# Mutations at a nanobody interface with a bacterial pyridoxamine 5'-phosphate oxidase N-terminal domain-containing protein

Target: MKELQEYFENSKGFGVLATADSNGKVNAAIYSRPHFLEKETVTFIMRDRLTHHNLQSNPSATFLFVEEGAGFQGKRLYLKKTREENNPELVKKIKRRKLNDDNEEPTFLVYFTVEKELPLIGA

Starting nanobody (the binder), numbered sequentially along the chain: QVKLEESGGGSVQAGGSLRLSCAASGHIGSYYPMGWFRQVPGKEREGVARINRGGGSTWYADSVRDRFTISQDNAKNTVYLQMNSLKLEDTAIYYCTLTVLGDGDYARDKYVWGQGTQVTVSS

The two are predicted to dock like this:
Amino acid sequence: MKELQEYFENSKGFGVLATADSNGKVNAAIYSRPHFLEKETVTFIMRDRLTHHNLQSNPSATFLFVEEGAGFQGKRLYLKKTREENNPELVKKIKRRKLNDDNEEPTFLVYFTVEKELPLIGA
Amino acid sequence: QVKLEESGGGSVQAGGSLRLSCAASGHIGSYYPMGWFRQVPGKEREGVARINRGGGSTWYADSVRDRFTISQDNAKNTVYLQMNSLKLEDTAIYYCTLTVLGDGDYARDKYVWGQGTQVTVSS
Repeated sequence: MKELQEYFENSKGFGVLATADSNGKVNAAIYSRPHFLEKETVTFIMRDRLTHHNLQSNPSATFLFVEEGAGFQGKRLYLKKTREENNPELVKKIKRRKLNDDNEEPTFLVYFTVEKELPLIGA
Repeated sequence: QVKLEESGGGSVQAGGSLRLSCAASGHIGSYYPMGWFRQVPGKEREGVARINRGGGSTWYADSVRDRFTISQDNAKNTVYLQMNSLKLEDTAIYYCTLTVLGDGDYARDKYVWGQGTQVTVSS
């Protein structure tokens, strides 16, 4: 887990977080690198959108991270939601982007265990 | 490319009823909120009623609670606003809206508006 934290803190790129509803209907959206707030977990900040909706009934997710640059370097994380919280003060403290246009929409901290870690290409 | 077509407006005496309809053309998911706003000339638009994803929750402005009912027919891509016990102050242009919710850290919502339909309540 420390190696994964260091990886994301030192890497630039984009990520896709994939989720599904209870019927298996899939969704994918662009999410920033995870935060590391608890041992053995990764945390995503998310608004109450389809990704968050899916995670209310199906805890499984995949995060596909593509590093900036050529060569298709990156990681795939197989995730399972363990809990979430609504904590605006903590979100404000850790959020990497600080835009005054952020609406007052609630955001959630969603916590996941990492079930599998794979390279972007391979396996 | 989503278009909203409103109907059902008109003139009615106070205490009467009207039913507004809004049909959406194009593909919409049932999780995209739809709703109604109204505007008295010279004033800002105000929210009247909204129905949220999955056909579940509704919201109503306090001024119309218990008098207006929003409903949907997802098979017809249509929402309805049943307006009962109409008052003079309900006179306004009523606009149907659809919110295309973005997902992910970088997405923006897109709002689609109907052309508006006049509701006039007279004594």

All structures are computer models, and every effect on binding is predicted from them rather than measured.

## CDR3 and its neighbors

The first mutant combines Y106F and D109L. Binder Y106 rests against target I30 and R97 and hydrogen-bonds to target S32, while binder D109 forms a salt bridge with target R49. The mutant ranks lower than the start and has no reliable pose. Losing the hydroxyl, the charge or both may be responsible.

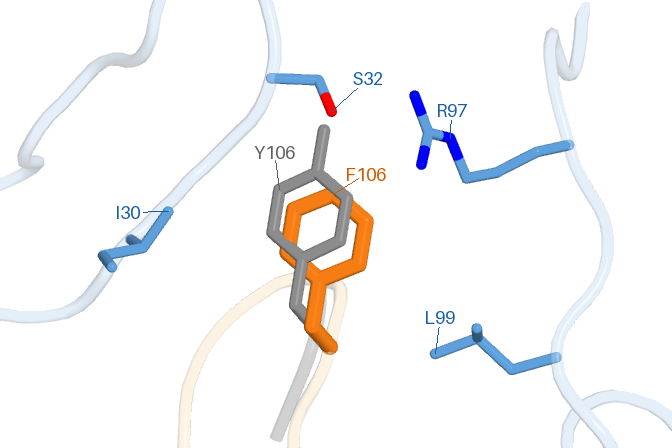
Y106F near target I30, S32 and R97, with the old side chain gray, the new one orange and target residues blue. Here and below, any dashes link polar atoms that lie close in one sampled model; the text counts only contacts that most of the models share.

Y31F, G102D and G104D alter a binder tyrosine lying against target L50 and two glycines whose backbones hydrogen-bond to target R49 and R47, respectively. Predicted affinity falls. The placement is uncertain, but the aspartates may crowd the loop despite the complementary arginines nearby.

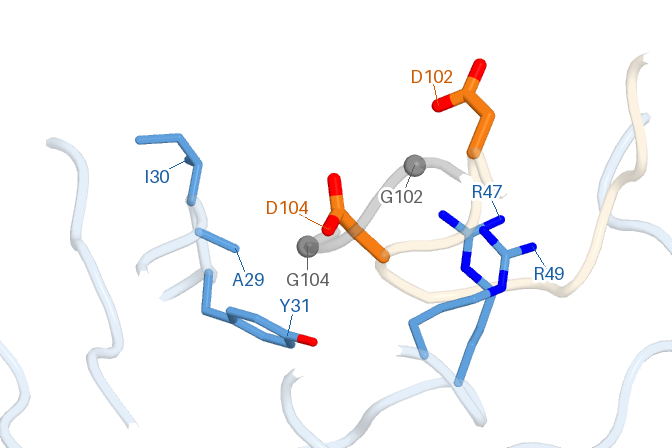
G102D and G104D overlaid on the earlier pose, near target R47 and R49.

Next come R53M, L101I and G104P. Binder R53 has no stable contact, L101 touches target R49, and G104 bonds to target R47. The result is a predicted loss, without a dependable pose. Proline is a plausible cause, since it restricts the backbone and lacks an amide hydrogen.

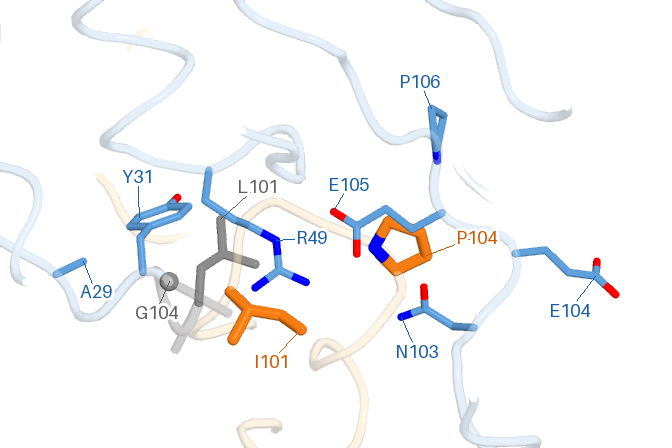
G104P and L101I overlaid on the earlier pose, near target Y31 and R49.

D105T accompanies Y106N. Binder D105 pairs its backbone with target I30, leans on target Y31 and hydrogen-bonds to target S32, as does the adjacent Y106. The modelled interface deteriorates, and no convincing pose emerges. The replacements remain polar but probably cannot substitute for a carboxylate and a broad ring.

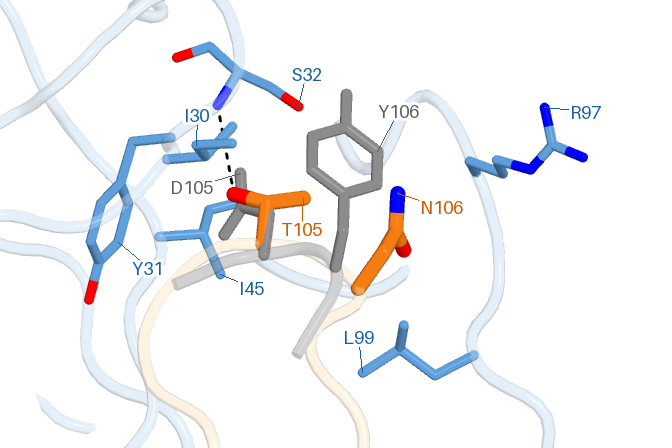
D105T and Y106N near target I30, Y31, S32 and R97.

R53N and D103Y change the noncontacting arginine and a binder aspartate that hydrogen-bonds to target N27, Y31 and T51. This mutant ranks lower, and the starting sequence remains the working design. No pose is well supported, but tyrosine seems too bulky for that polar site.

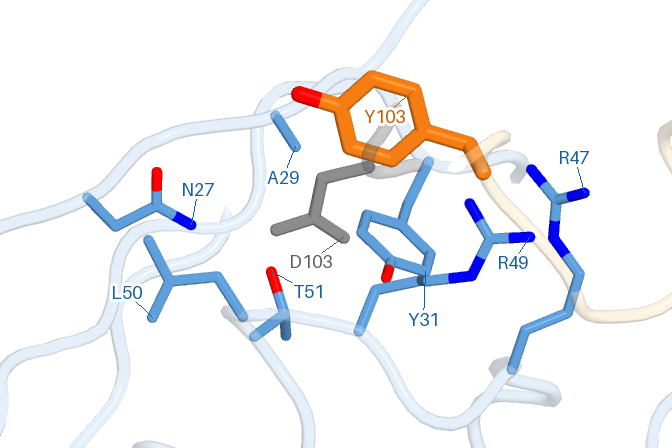
D103Y overlaid on the earlier pose, near target N27, Y31 and T51.

## CDR1, CDR2 and the CDR3 tip

P33K in CDR1 and G55Y in CDR2 replace residues with no persistent target contact. Predicted affinity rises, and this mutant becomes the working design. K33 forms a salt bridge with target D102, and Y55 lies against target D48. Binder R50 and W59 also engage target E104, by a salt bridge and by packing, respectively. Extending the interface onto acidic loops probably explains the gain, though the two mutations' shares are unknown.

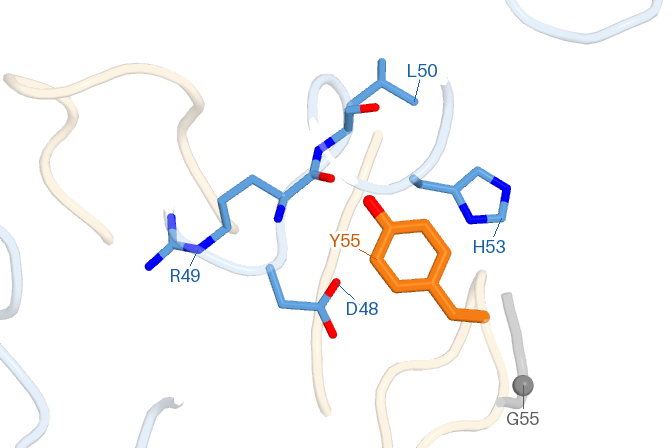
G55Y near target D48, R49 and H53, with the old binder overlaid on the new pose.

D103F and G104T replace the aspartate bonded to target N27, Y31 and T51 and the glycine bonded to target R47. A large predicted loss follows, with no trustworthy pose. Phenylalanine cannot supply those side-chain hydrogen bonds, and branched threonine may strain the loop.

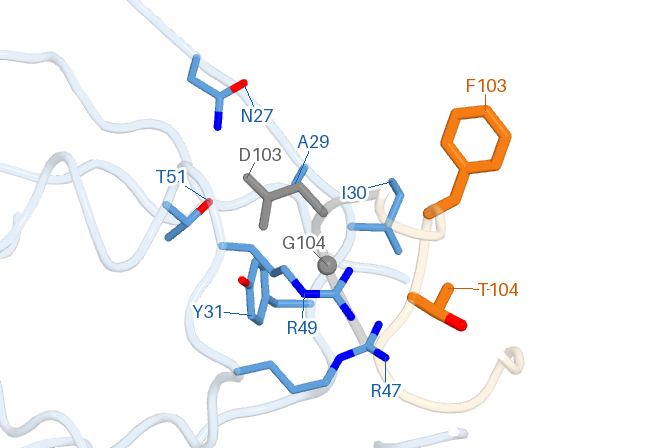
D103F and G104T overlaid on the earlier pose, near target N27, R47 and T51.

Y31L, R50H and R53M are introduced together. Binder Y31 touches target L50, R50 pairs with target E104, and R53 has no regular partner. The modelled interface improves greatly, and all three mutations join the working design. L31 now contacts target R49, H50 packs against target E104, and M53 remains uninvolved. Binder K33 bonds to the backbone of target E104 and forms a salt bridge with target E105, and framework F37 reaches target E104. Binder Y106 loses its hydrogen bond to target S32. Smaller side chains may let the acidic loop settle closer, but no single mutation can be credited.

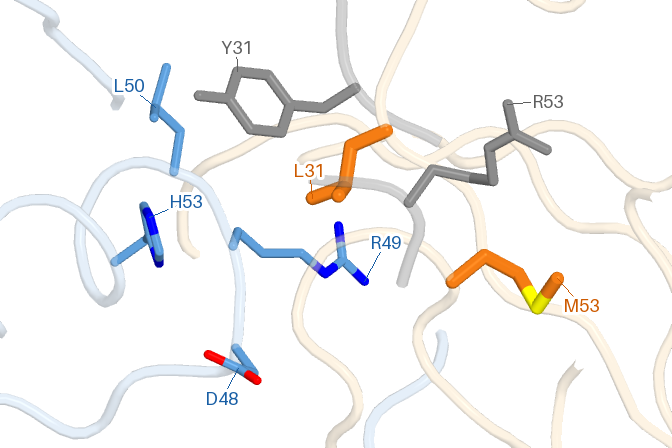
Y31L and R53M near target D48, R49, L50 and H53.

## The flanks of CDR3

V100E and G102E change a valine without lasting contacts and the glycine whose backbone bonds to target R49. Predicted affinity is essentially unchanged, so neither is retained. E100 finds no partner and E102 keeps the backbone bond, while binder A107 and Y111 gain hydrogen bonds to target R47 and E104, respectively. The contacts do not explain why these additions bring no benefit, but position 102 evidently accommodates a side chain.

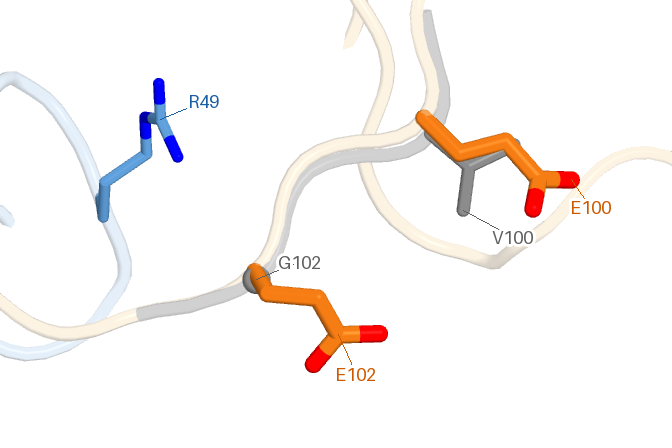
V100E and G102E near target R49.

A107N and Y111W affect marginal contacts: binder A107 grazes target R47 and R49, and Y111 grazes target E104. The mutant ranks far lower. N107 and W111 only brush target R47 and D102, respectively, while binder K33 and H50 lose their contacts with target E104 and E105. The larger side chains may displace that acidic loop.

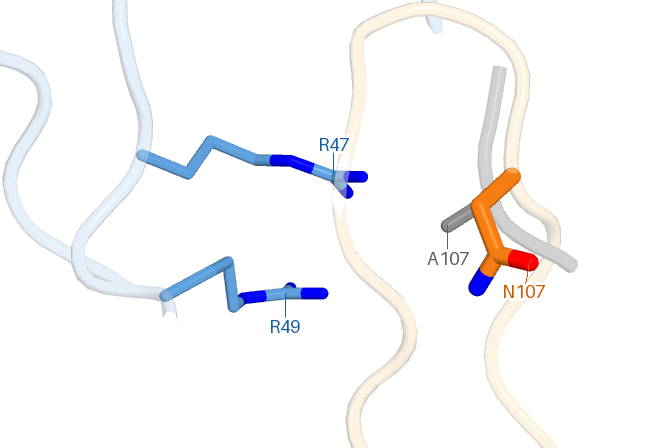
A107N near target R47 and R49.

## Contacts around target R47, D48 and R49

The next mutant carries K33G, S57M and G104D. Binder K33 holds target E104 and E105, S57 hydrogen-bonds to target D48 and touches target P106, and G104 bonds to target R47. Predicted affinity falls steeply. The nanobody shifts, leaving G33 and D104 without stable partners and M57 against target Q56. Binder H50 moves from target E104 to D48, and L31 from target R49 to H53. Removing several polar anchors at once probably frees the binder to slide.

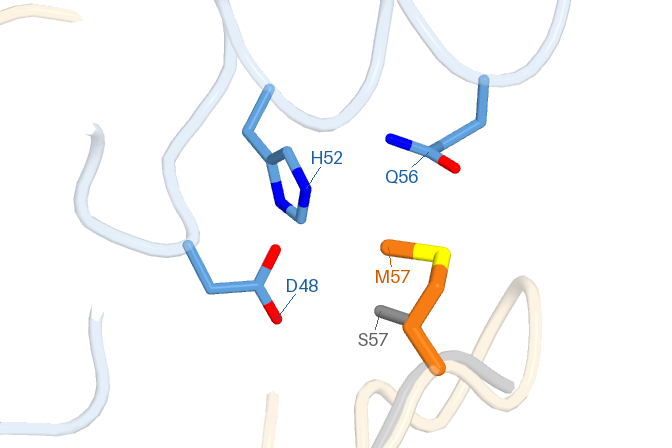
S57M near target D48, H52 and Q56, with the old binder overlaid on the new pose.

L101F and A107M enlarge a leucine resting on target R49 and an alanine skimming target R47 and R49. The predicted loss is large. No pose is dependable, though crowding around the arginines is a reasonable guess.

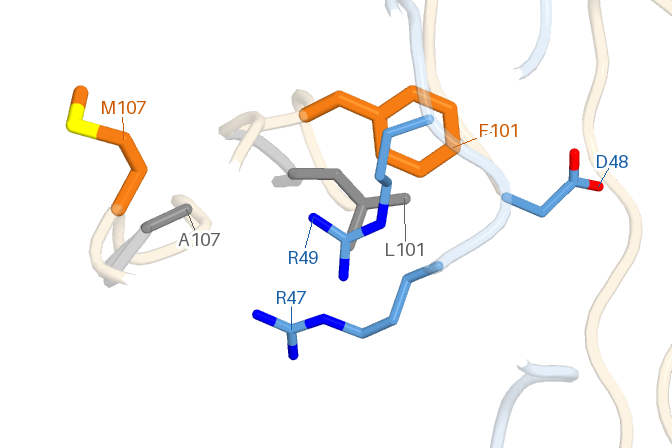
L101F and A107M near target R47, D48 and R49.

G104V and Y106E replace the glycine bonded to target R47 and the tyrosine covering target I30, S32 and R97. The modelled interface deteriorates sharply, leaving the placement unresolved. Glutamate could in principle pair with target R97, but it gives up the ring's packing surface, and valine may hinder the loop's turn.

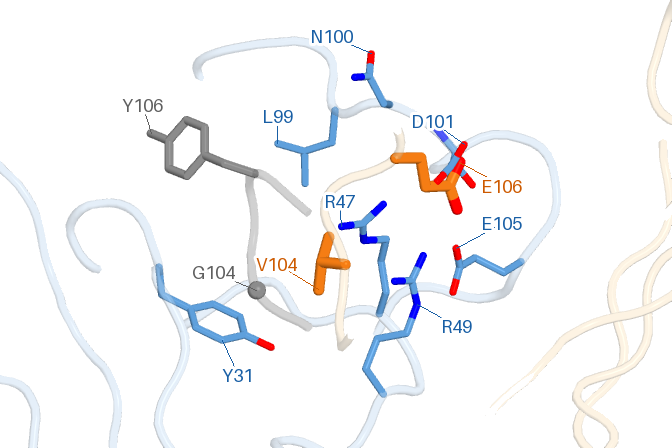
G104V and Y106E overlaid on the earlier pose, near target Y31, R47 and L99.

Y55I, D103Y and D109I are combined. Binder Y55 lies against target D48, R49 and H53, D103 bonds to target N27, Y31 and T51, and D109 pairs with target R49 while sitting near the like-charged target E105. This mutant ranks much lower. In a shifted pose, I55 only grazes target D48 and H52, Y103 grazes target R49, and I109 packs against that arginine. Binder K33 and N52 lose hydrogen bonds to the target backbone. New packing on target P106 and H53 apparently cannot make up for the lost polar contacts.

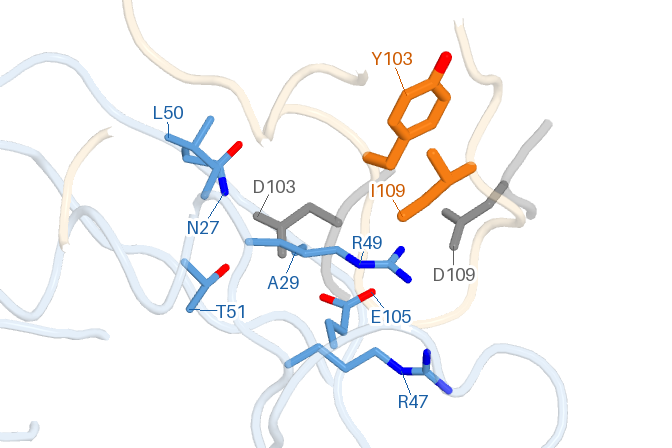
D103Y and D109I near target N27, R49, T51 and E105.

K33A, T58S and G104N alter the lysine holding target E104 and E105, a threonine just reaching target P106, and the glycine bonded to target R47. Predicted affinity drops substantially. A33 has no stable contact, S58 remains peripheral, and N104 keeps the backbone bond to target R47 while adding one from its side chain. With that contact preserved, removal of the lysine is the likeliest cause, although it is not tested alone.

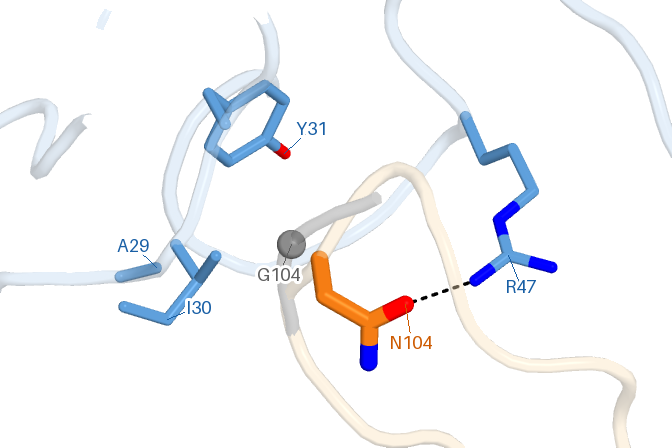
G104N near target A29, Y31 and R47.

## Position 103 with CDR2

Y55F, L101I and D103G change the tyrosine on target D48, R49 and H53, the leucine on target R49, and the aspartate bonded to target N27, Y31 and T51. A large predicted loss results, and no reliable pose is found. The first two mutations are conservative, so suspicion falls on the missing carboxylate. Bulk alone therefore seems unlikely to explain the losses involving position 103.

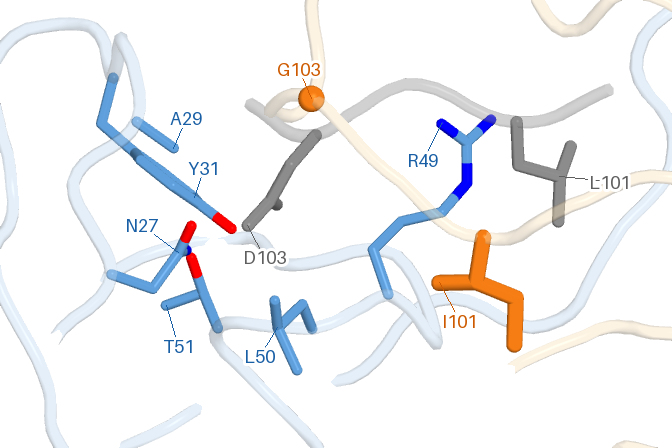
D103G and L101I near target N27, Y31, R49 and T51.

H50R, D103Y and G104P replace the histidine against target E104, the same aspartate, and the glycine bonded to target R47. The mutant ranks far lower and cannot be placed with confidence. Earlier designs dock with R50, which points to disruption of the CDR3 tip as the main cause.

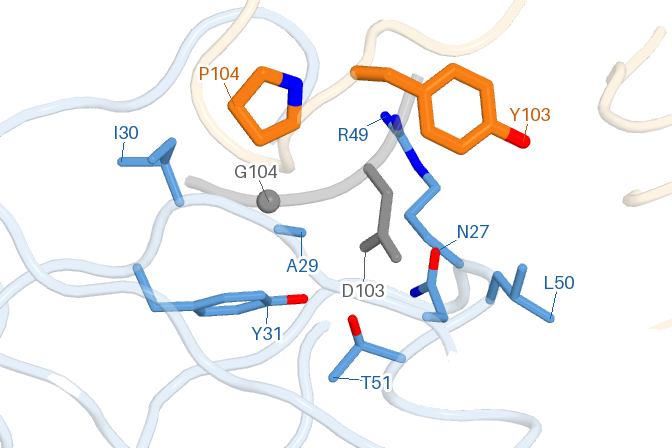
D103Y and G104P overlaid on the earlier pose, near target N27, Y31, R49 and T51.

## The complete interface

The best design carries Y31L, P33K, R50H, R53M and G55Y. It ranks far higher than the start, and its interface is modelled with confidence.

Final sequence: QVKLEESGGGSVQAGGSLRLSCAASGHIGSLYKMGWFRQVPGKEREGVAHINMGYGSTWYADSVRDRFTISQDNAKNTVYLQMNSLKLEDTAIYYCTLTVLGDGDYARDKYVWGQGTQVTVSS

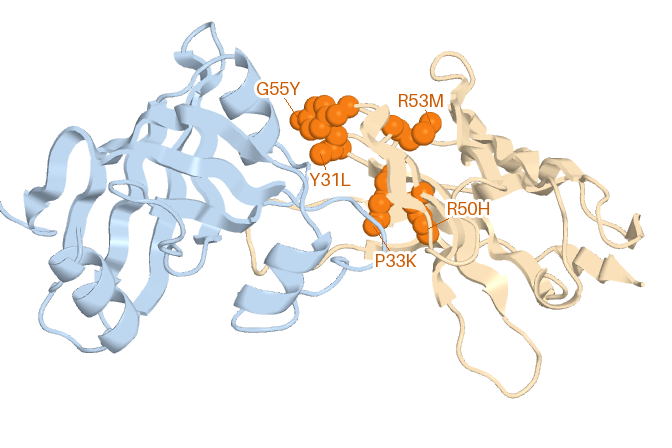
The final complex, with the target pale blue, the binder pale orange and side chains that differ from the start as orange spheres.

The predictions favor keeping the original CDR3, although mutations were only tested in combination. Its core is a small carboxylate at binder position 103 for target N27, Y31 and T51, glycine at 104 beside target R47, aspartate at 105 for target I30 and S32, and tyrosine at 106 against target I30 and R97. Target R49 is met by leucines at binder 31 and 101, the backbone of 102 and aspartate at 109.

The predicted gains come with mutations in CDR1 and CDR2. The target's E104–E105 loop appears to suit lysine at binder 33, with histidine at 50, F37 and W59 packing alongside. Around target D48, the models favor tyrosine at binder 55 and small hydrogen-bonding side chains at 52 and 57.

The predictions argue against replacing binder D103 or G104, shortening K33, or adding bulk at 101, 107 and 111. Glutamates at binder 100 and 102 are tolerated but offer no predicted gain.